Mutations in a nanobody designed against a Salinimicrobium alpha/beta hydrolase

The target was an alpha/beta hydrolase from Salinimicrobium, possibly a single domain of it.

Target sequence: MKKVFSVLLLLFLSNSLSAQEITGDWYGELIVQDRNMGIVFHISENKDGYTTTLDSPAQNAFDIPVESTSFKDNVLEVKAPKLGGFHFKGRLKQEELSGSLRQGGALVPLKLSRGKPEDVKEEAKKE

Starting nanobody, numbered sequentially rather than by an antibody scheme: DVQLVESGGGLVQPGGSLRLSCAASESVFRIGVLAWYRQGPGEQRELVAVIFADDEANYADSVKGRFTISRDNAKNMVYLLMSNLRPEDTAVYYCNRPLLGPWGQGTQVTVSS

A model of the two together, with the target as the first chain:
């Protein structure tokens, strides 16, 4: 009885930590014909798994739901076929999502971080 | 839901001109960013022109100086004026919102001598 309670508690804590690693807001920028366009993922978790909404502020598009979100083995996959075949796949490492996005039939590199697009512009300016 | 419908394609001789039209079901002003893509036979779809919310336009190197993208907010239209057409411009042309879609049926442009 007592040992069973201890094991259940540890399993609970482990699951909670894993969920926190990917949830929240993720900011990235895409290069569209030599110009940056911002993209935001808002990732949440519920009893059925992960959900994502997407922002594209330059297009006045906010909180767009995607059809599928999965996070396993530090790999995030976000699929929105209804958005012209939107498909992101990236690996989480040290608070950075690094991967690729299918856009217009091509794979485009995409990195997302907890920092807003303004921080990316300031970094480029300092080099 | 945003719908984008392409028209104005056809058969044209090399050196000719053609204007493609993109009709939107919502305000092209509020949509902000619209682009033209094309897909040639056996090729991947490629972006050729984009117009941004500030009406600045950018082009793929292969079409610079020959193609012009423009927006008419009053008519809810985006245009692609194609000049000095070449056989390699033969493709299905699509109007689309980068990232957001959706993809329509497109309009066929055939440049043939």
């Amino acid at each position: 009885m007592k040992k069973v309670f201890s094991v259940l508690l540890l399993l609970f804590l482990s699951n909670s930590l894993s969920a926190q690693e990917i949830t929240g807001d993720w900011y990235g920028e895409l290069i569209v014909q030599d110009r940056n366009m911002g993209i935001v993922f808002h990732i949440s978790e519920n009893k059925d798994g992960y959900t994502t909404t997407l922002d594209s502020p330059a297009q006045n598009a906010f909180d767009i739901p995607v059809e599928s979100t999965s996070f396993k083995d530090n790999v995030l996959e976000v699929k929105a076929p209804k958005l012209g075949g939107f498909h992101f796949k990236g690996r989480l490492k040290q608070e950075e999502l690094s991967g690729s996005l299918r856009q217009g039939g091509a794979l485009v590199p995409l990195k997302l971080s907890r920092g807003k697009p303004e921080d990316v512009k300031e970094e480029a300016k300092k080099e | 839901d945003v719908q984008l419908v392409e028209s104005g394609g056809g058969l044209v001789q090399p050196g000719g001109s053609l204007r493609l039209s993109c009709a939107a079901s919502e305000s092209v002003f509020r949509i902000g960013v619209l682009a033209w893509y094309r897909q040639g036979p056996g090729e991947q779809r490629e972006l050729v022109a984009v117009i941004f919310a500030d009406d600045e336009a950018n082009y793929a190197d292969s079409v610079k100086g020959r193609f012009t993208i423009s927006r008419d907010n009053a008519k809810n239209m985006v245009y692609l004026l194609m000049s000095n057409l070449r056989p390699e411009d033969t493709a299905v042309y699509y109007c689309n919102r980068p990232l957001l879609g959706p993809w329509g049926q497109g309009t066929q442009v055939t440049v043939s001598s």

All structures and effects on binding described here were computed, not measured.

Round 1 changed L to K at position 100, in CDR3, and was predicted to weaken binding greatly. The leucine had packed against target S56 and Q59, whereas the lysine variant could not be placed reliably on the target. A charged group was probably costly at a site suited to nonpolar packing.

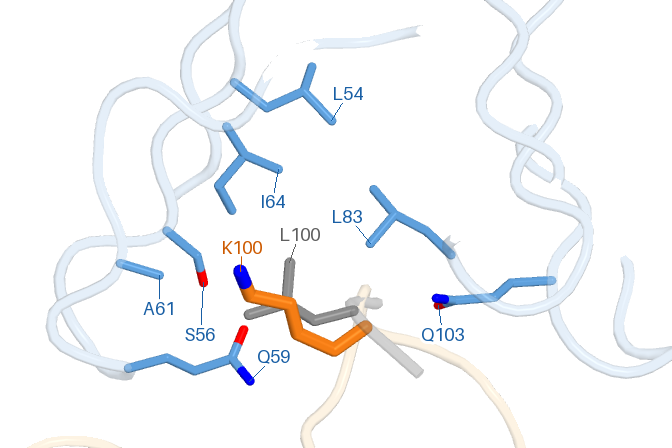
L to K at position 100 near target S56, Q59 and A61, with the old side chain gray, the new one orange and target residues blue. Each close-up shows one of several predicted models, with close polar atoms joined by dashes; the description keeps to bonds found in a majority of the models.

In round 2, F to V at position 52, in CDR2, made the modelled interface deteriorate sharply. The phenylalanine had rested on target R35 and M37, and without it no dependable binding arrangement emerged. Valine is also hydrophobic, but was likely too short to replace the broad face of the ring.

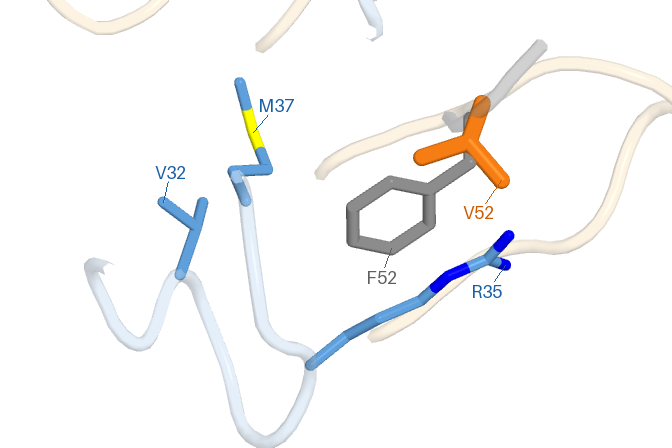
F to V at position 52, overlaid on the earlier pose, with target V32, R35 and M37.

Round 3 introduced A to K at position 57, also in CDR2, which was inferior by the score. Neither residue made a persistent contact with the target, so the contacts did not explain the decline.

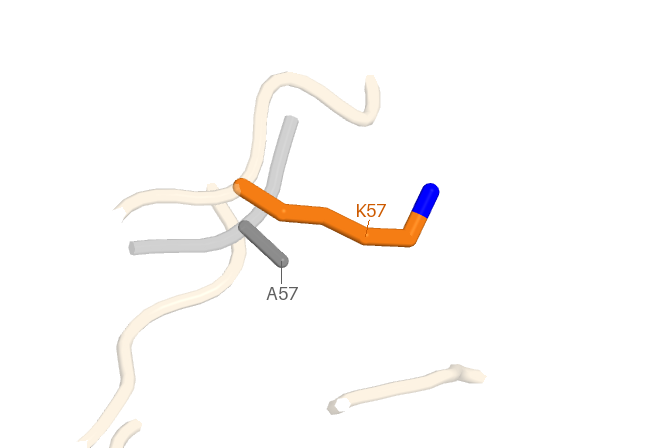
A to K at position 57, with no target residue near enough to be shown.

The mutation in round 4, F to E at position 52, was predicted to destabilize the complex severely. The ring's packing on target R35 and M37 gave way to an uncertain binding arrangement. Glutamate might in principle pair with that arginine, but binder D54 and E56 already did so. Another acid probably added little while removing nonpolar cover from the methionine.

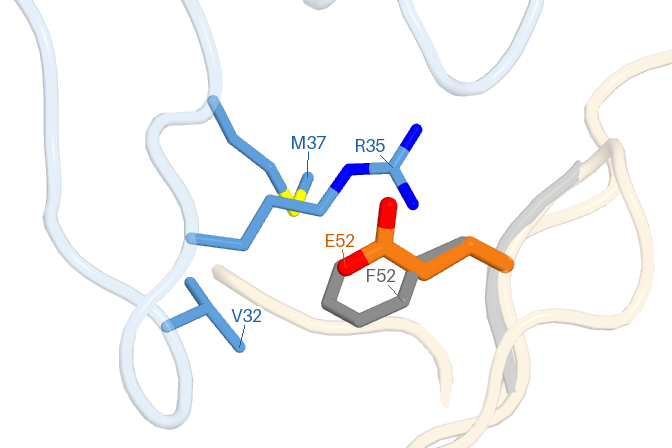
F to E at position 52, superimposed on the earlier pose, beside target V32, R35 and M37.

With L to V at position 99, in CDR3, round 5 was predicted to strengthen binding. Leucine had packed on target L30. Valine instead met target I39 and F86 and formed a backbone hydrogen bond to target Q103, while binder L100 gained contact with target A61. The loop appeared to sit more favorably against this hydrophobic strand surface. The variant became the working design.

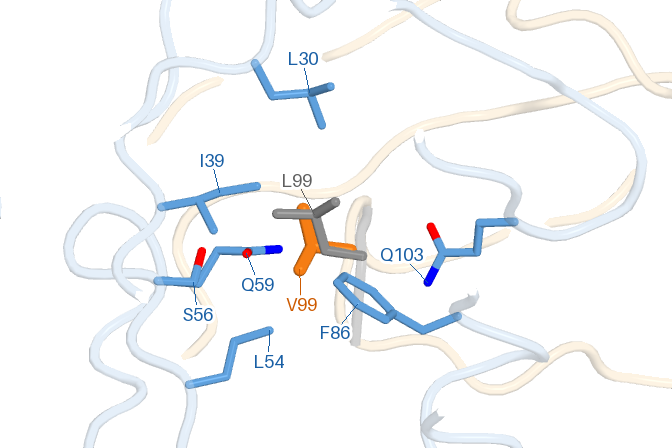
L to V at position 99 among target L30, I39, F86 and Q103.

Round 6 tested G to D at position 101, in CDR3, and the result was far inferior by the score. Glycine had only grazed target L83, G84 and Q103, yet the aspartate variant had no reliable placement. A residue with few contacts can still matter, perhaps here by leaving room or allowing the loop to bend.

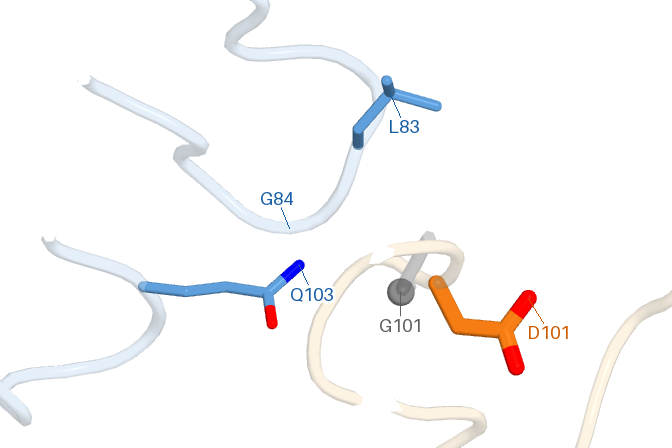
G to D at position 101, overlaid on the earlier pose, near target L83, G84 and Q103.

In round 7, V to M at position 50, in CDR2, was predicted to weaken binding. Valine had packed on target V32 and Q33, while methionine kept V32 but traded Q33 for M37. Binder L47 and N58 also lost their hold on target Q33, with N58 hydrogen bonding to the target V32 backbone instead. The longer side chain seemed to dislodge the glutamine, and new packing of binder P98 and V99 on target M37 did not compensate.

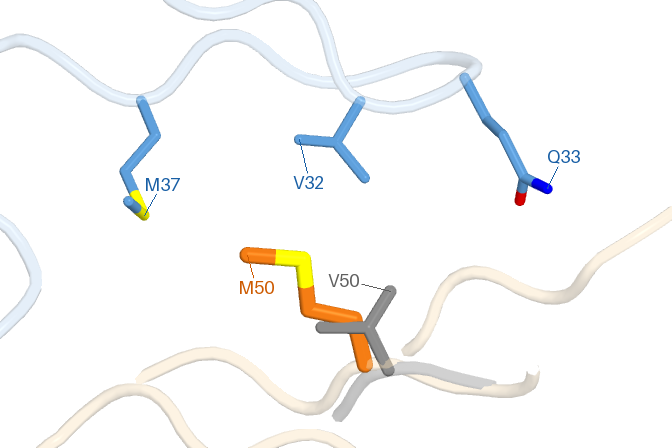
V to M at position 50 beside target V32, Q33 and M37.

Round 8 changed G to R at position 32, in CDR1, and the modelled interface improved. Glycine had scarcely reached target A58, but arginine packed on target Q59 and N60. Binder P98 gained contact with target M37, although binder R30 lost its backbone hydrogen bond to target N60. No salt bridge appeared, so the benefit may have come from laying a long side chain along this polar loop. R32 joined V99 in the working design.

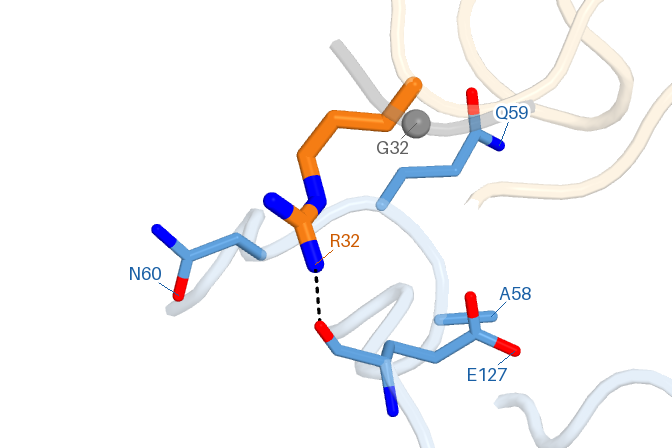
G to R at position 32 with target A58, Q59, N60 and E127.

In round 9, A to M at position 53, in CDR2, was predicted to destabilize the complex. Alanine had brushed target A58, and methionine found no lasting partner. Binder R45 gained packing on target G105 and A106, but binder P98 lost target V32 and binder L100 lost target S56. The added bulk may have shifted the nanobody at the expense of CDR3 packing.

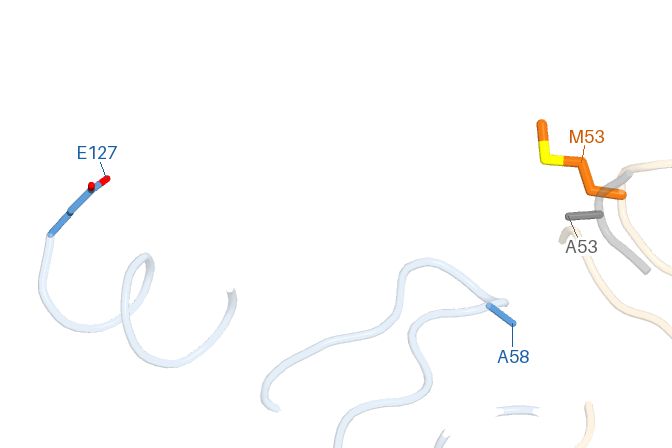
G-adjacent labels aside, the view shows A to M at position 53 with target A58 and E127.

Round 10 introduced G to L at position 101, and the modelled interface deteriorated markedly. Unlike the barely engaged glycine, leucine packed on target Q103 and formed a hydrogen bond between its backbone and that of target G84. Binder R97 also bonded to the target Q59 backbone. However, binder V99 lost target I39 and F86, and binder L100 lost target A61. Accommodating a side chain here apparently cost more valuable packing next door.

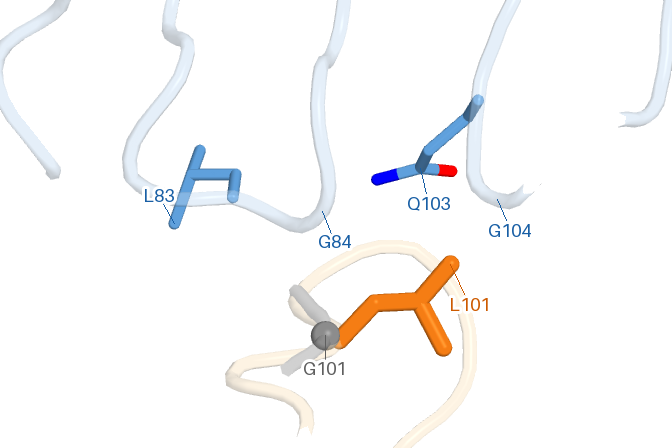
G to L at position 101 near target L83, G84, Q103 and G104.

For round 11, N to R at position 96, in CDR3, proved inferior by the score. Asparagine had lain at the edge of contact with target Q103. Arginine hydrogen bonded to the target L83 backbone, and binder G101 gained a backbone bond to target G84. Meanwhile, binder V50, P98 and V99 lost packing on target V32, M37 and I39, respectively. The new polar contacts probably could not offset these hydrophobic losses.

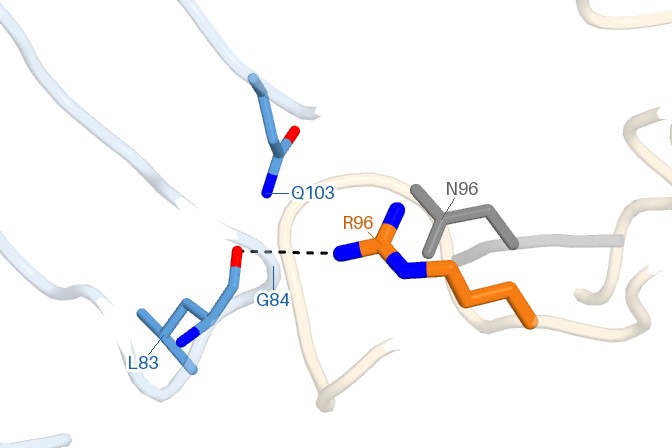
N to R at position 96 with target L83, G84 and Q103.

Round 12 changed P to L at position 98, in CDR3, and was predicted to weaken binding substantially. Both residues packed on target V32 and M37, but the backbone hydrogen bond moved from target Q59 to Q103. Binder V99 exchanged target I39 for S56, which binder L100 lost, and binder Y59 no longer bonded to target Q33. Proline's rigid ring likely held the loop in a shape that leucine could not maintain.

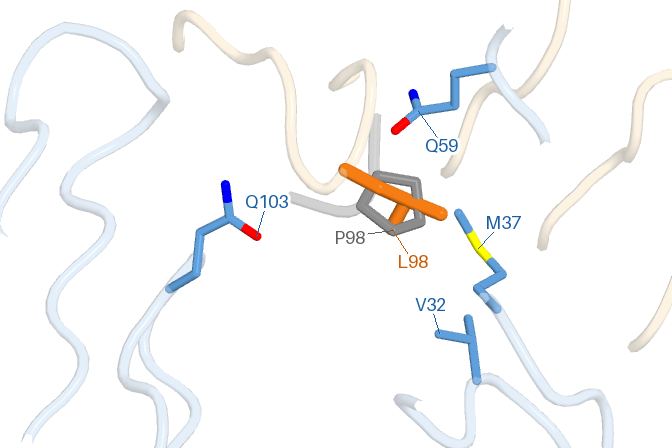
P to L at position 98 among target V32, M37, Q59 and Q103.

In round 13, Y to L at position 59, in CDR2, left predicted binding essentially unchanged. The tyrosine's backbone had hydrogen bonded to target Q33, which leucine only skimmed. Binder L47 gained packing on target V32 and binder V99 on target L54, possibly balancing the loss. The working design retained tyrosine.

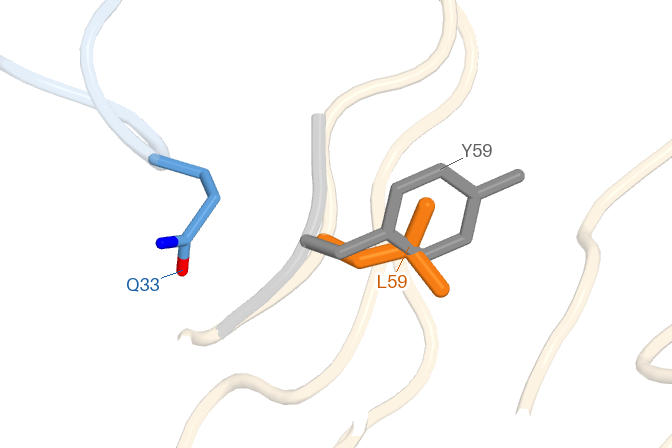
Y to L at position 59 next to target Q33.

Round 14 tested V to F at position 99, which was comparable by the score. Phenylalanine kept the packing on target F86 and the backbone bond to target Q103, and gave up target I39 for packing on target L30, L101 and Q103. Binder R30 regained its bond to target N60, and binder L100 moved from target A61 to I64. Binder E56 lost its salt bridge to target R35, and binder P98 lost target M37. Gains and losses seemed to cancel, and valine stayed.

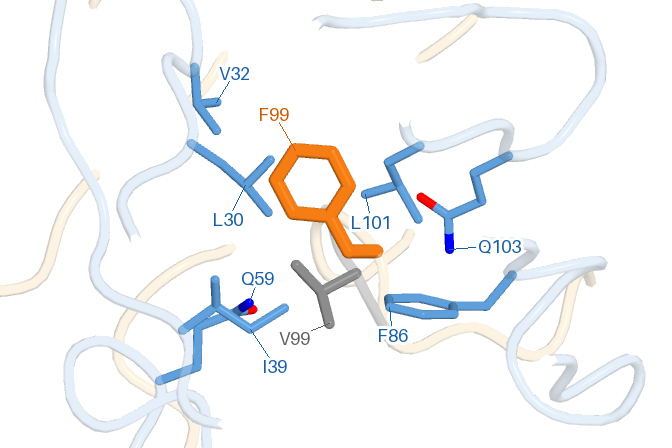
V to F at position 99 with target L30, I39, F86, L101 and Q103.

Round 15 applied G to D at position 101 to the working design now carrying R32, and was predicted to destabilize the complex. Like glycine, aspartate made only marginal contacts, in its case with target K82, L83 and G84, and it formed no salt bridge to the lysine. Binder R32 gained a hydrogen bond to the target A58 backbone, but binder P98, V99 and L100 lost target M37, I39 and S56, respectively. As with leucine, a side chain here appeared to unsettle the neighboring packing.

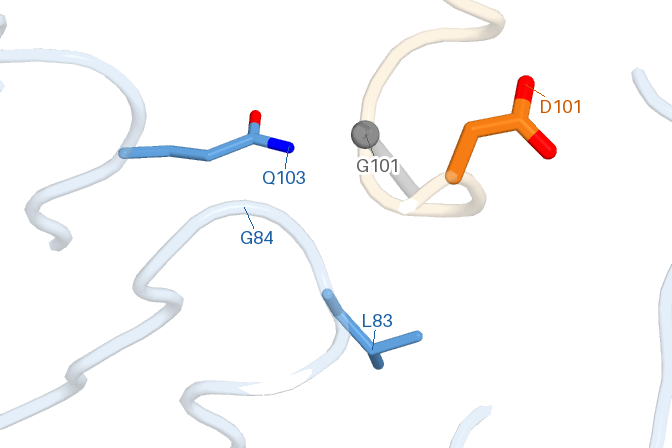
G to D at position 101 beside target L83, G84 and Q103.

In round 16, F to Y at position 52 was predicted to weaken binding considerably. Tyrosine still packed on target R35 and added a hydrogen bond to the target V32 backbone, but lost phenylalanine's contact with target M37. Satisfying the hydroxyl may have drawn the ring off the methionine. Together with valine and glutamate, this suggested a need for a large, wholly nonpolar side chain.

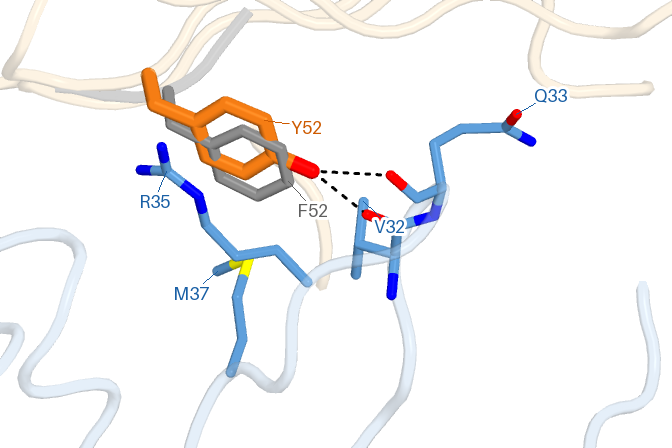
F to Y at position 52 with target V32, Q33, R35 and M37.

Round 17 changed R to Y at position 97, in CDR3, and the modelled interface deteriorated severely. Arginine had only lightly touched target Q59 and Q103, and the tyrosine variant could not be positioned with confidence. Such sparse contacts did not account for so large an effect, although a role in shaping the loop was possible.

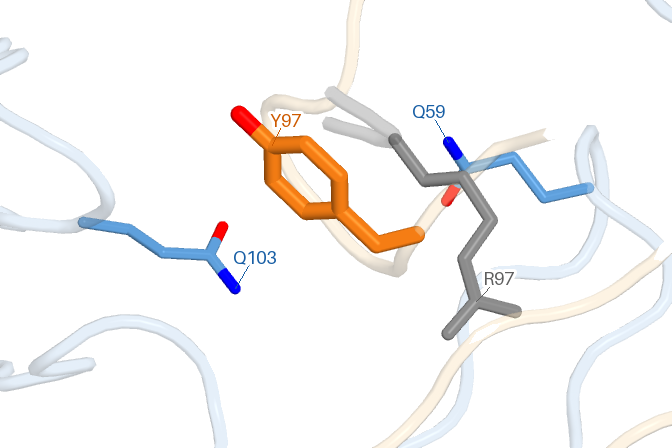
R to Y at position 97 near target Q59 and Q103.

The best design overall came from round 8 and combined L to V at position 99 with G to R at position 32. It was superior to the starting nanobody by the score, and its interface was predicted with moderate confidence.

Final sequence: DVQLVESGGGLVQPGGSLRLSCAASESVFRIRVLAWYRQGPGEQRELVAVIFADDEANYADSVKGRFTISRDNAKNMVYLLMSNLRPEDTAVYYCNRPVLGPWGQGTQVTVSS

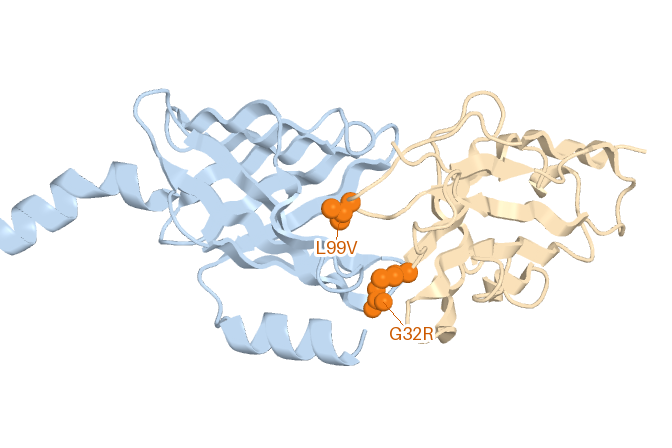
The whole final complex, with the target pale blue, the binder pale orange and the side chains that differ from the start as orange spheres.

Overall, the predictions favored a binder that covered the target's hydrophobic strand surface with CDR2 and CDR3. The preferred binder residues were phenylalanine at 52 against target R35 and M37, a compact valine at 50 against target V32 and Q33, proline at 98 against target V32 and M37, and uncharged leucine at 100 against target S56, Q59 and A61. At binder position 99, valine and phenylalanine served about equally, both reaching target F86 and bonding to target Q103 through the backbone. Arginine was preferred to glycine at binder position 32, along target Q59 and N60. Binder D54 and E56 paired with target R35, L47 and N58 held target Q33, V33 met target M37 and Q59, and W103 lay on target G84, Q103 and G104, but these positions were never varied.

The predictions disfavored charge or a shorter side chain at binder position 52, and even an added hydroxyl there, as well as lysine at 100 and extra length at 50. They also favored leaving binder G101, R97, N96, A53 and A57 in place, despite their slight or absent contacts. New hydrogen bonds gave no predicted benefit when they came at the expense of packing on target M37, I39 or F86.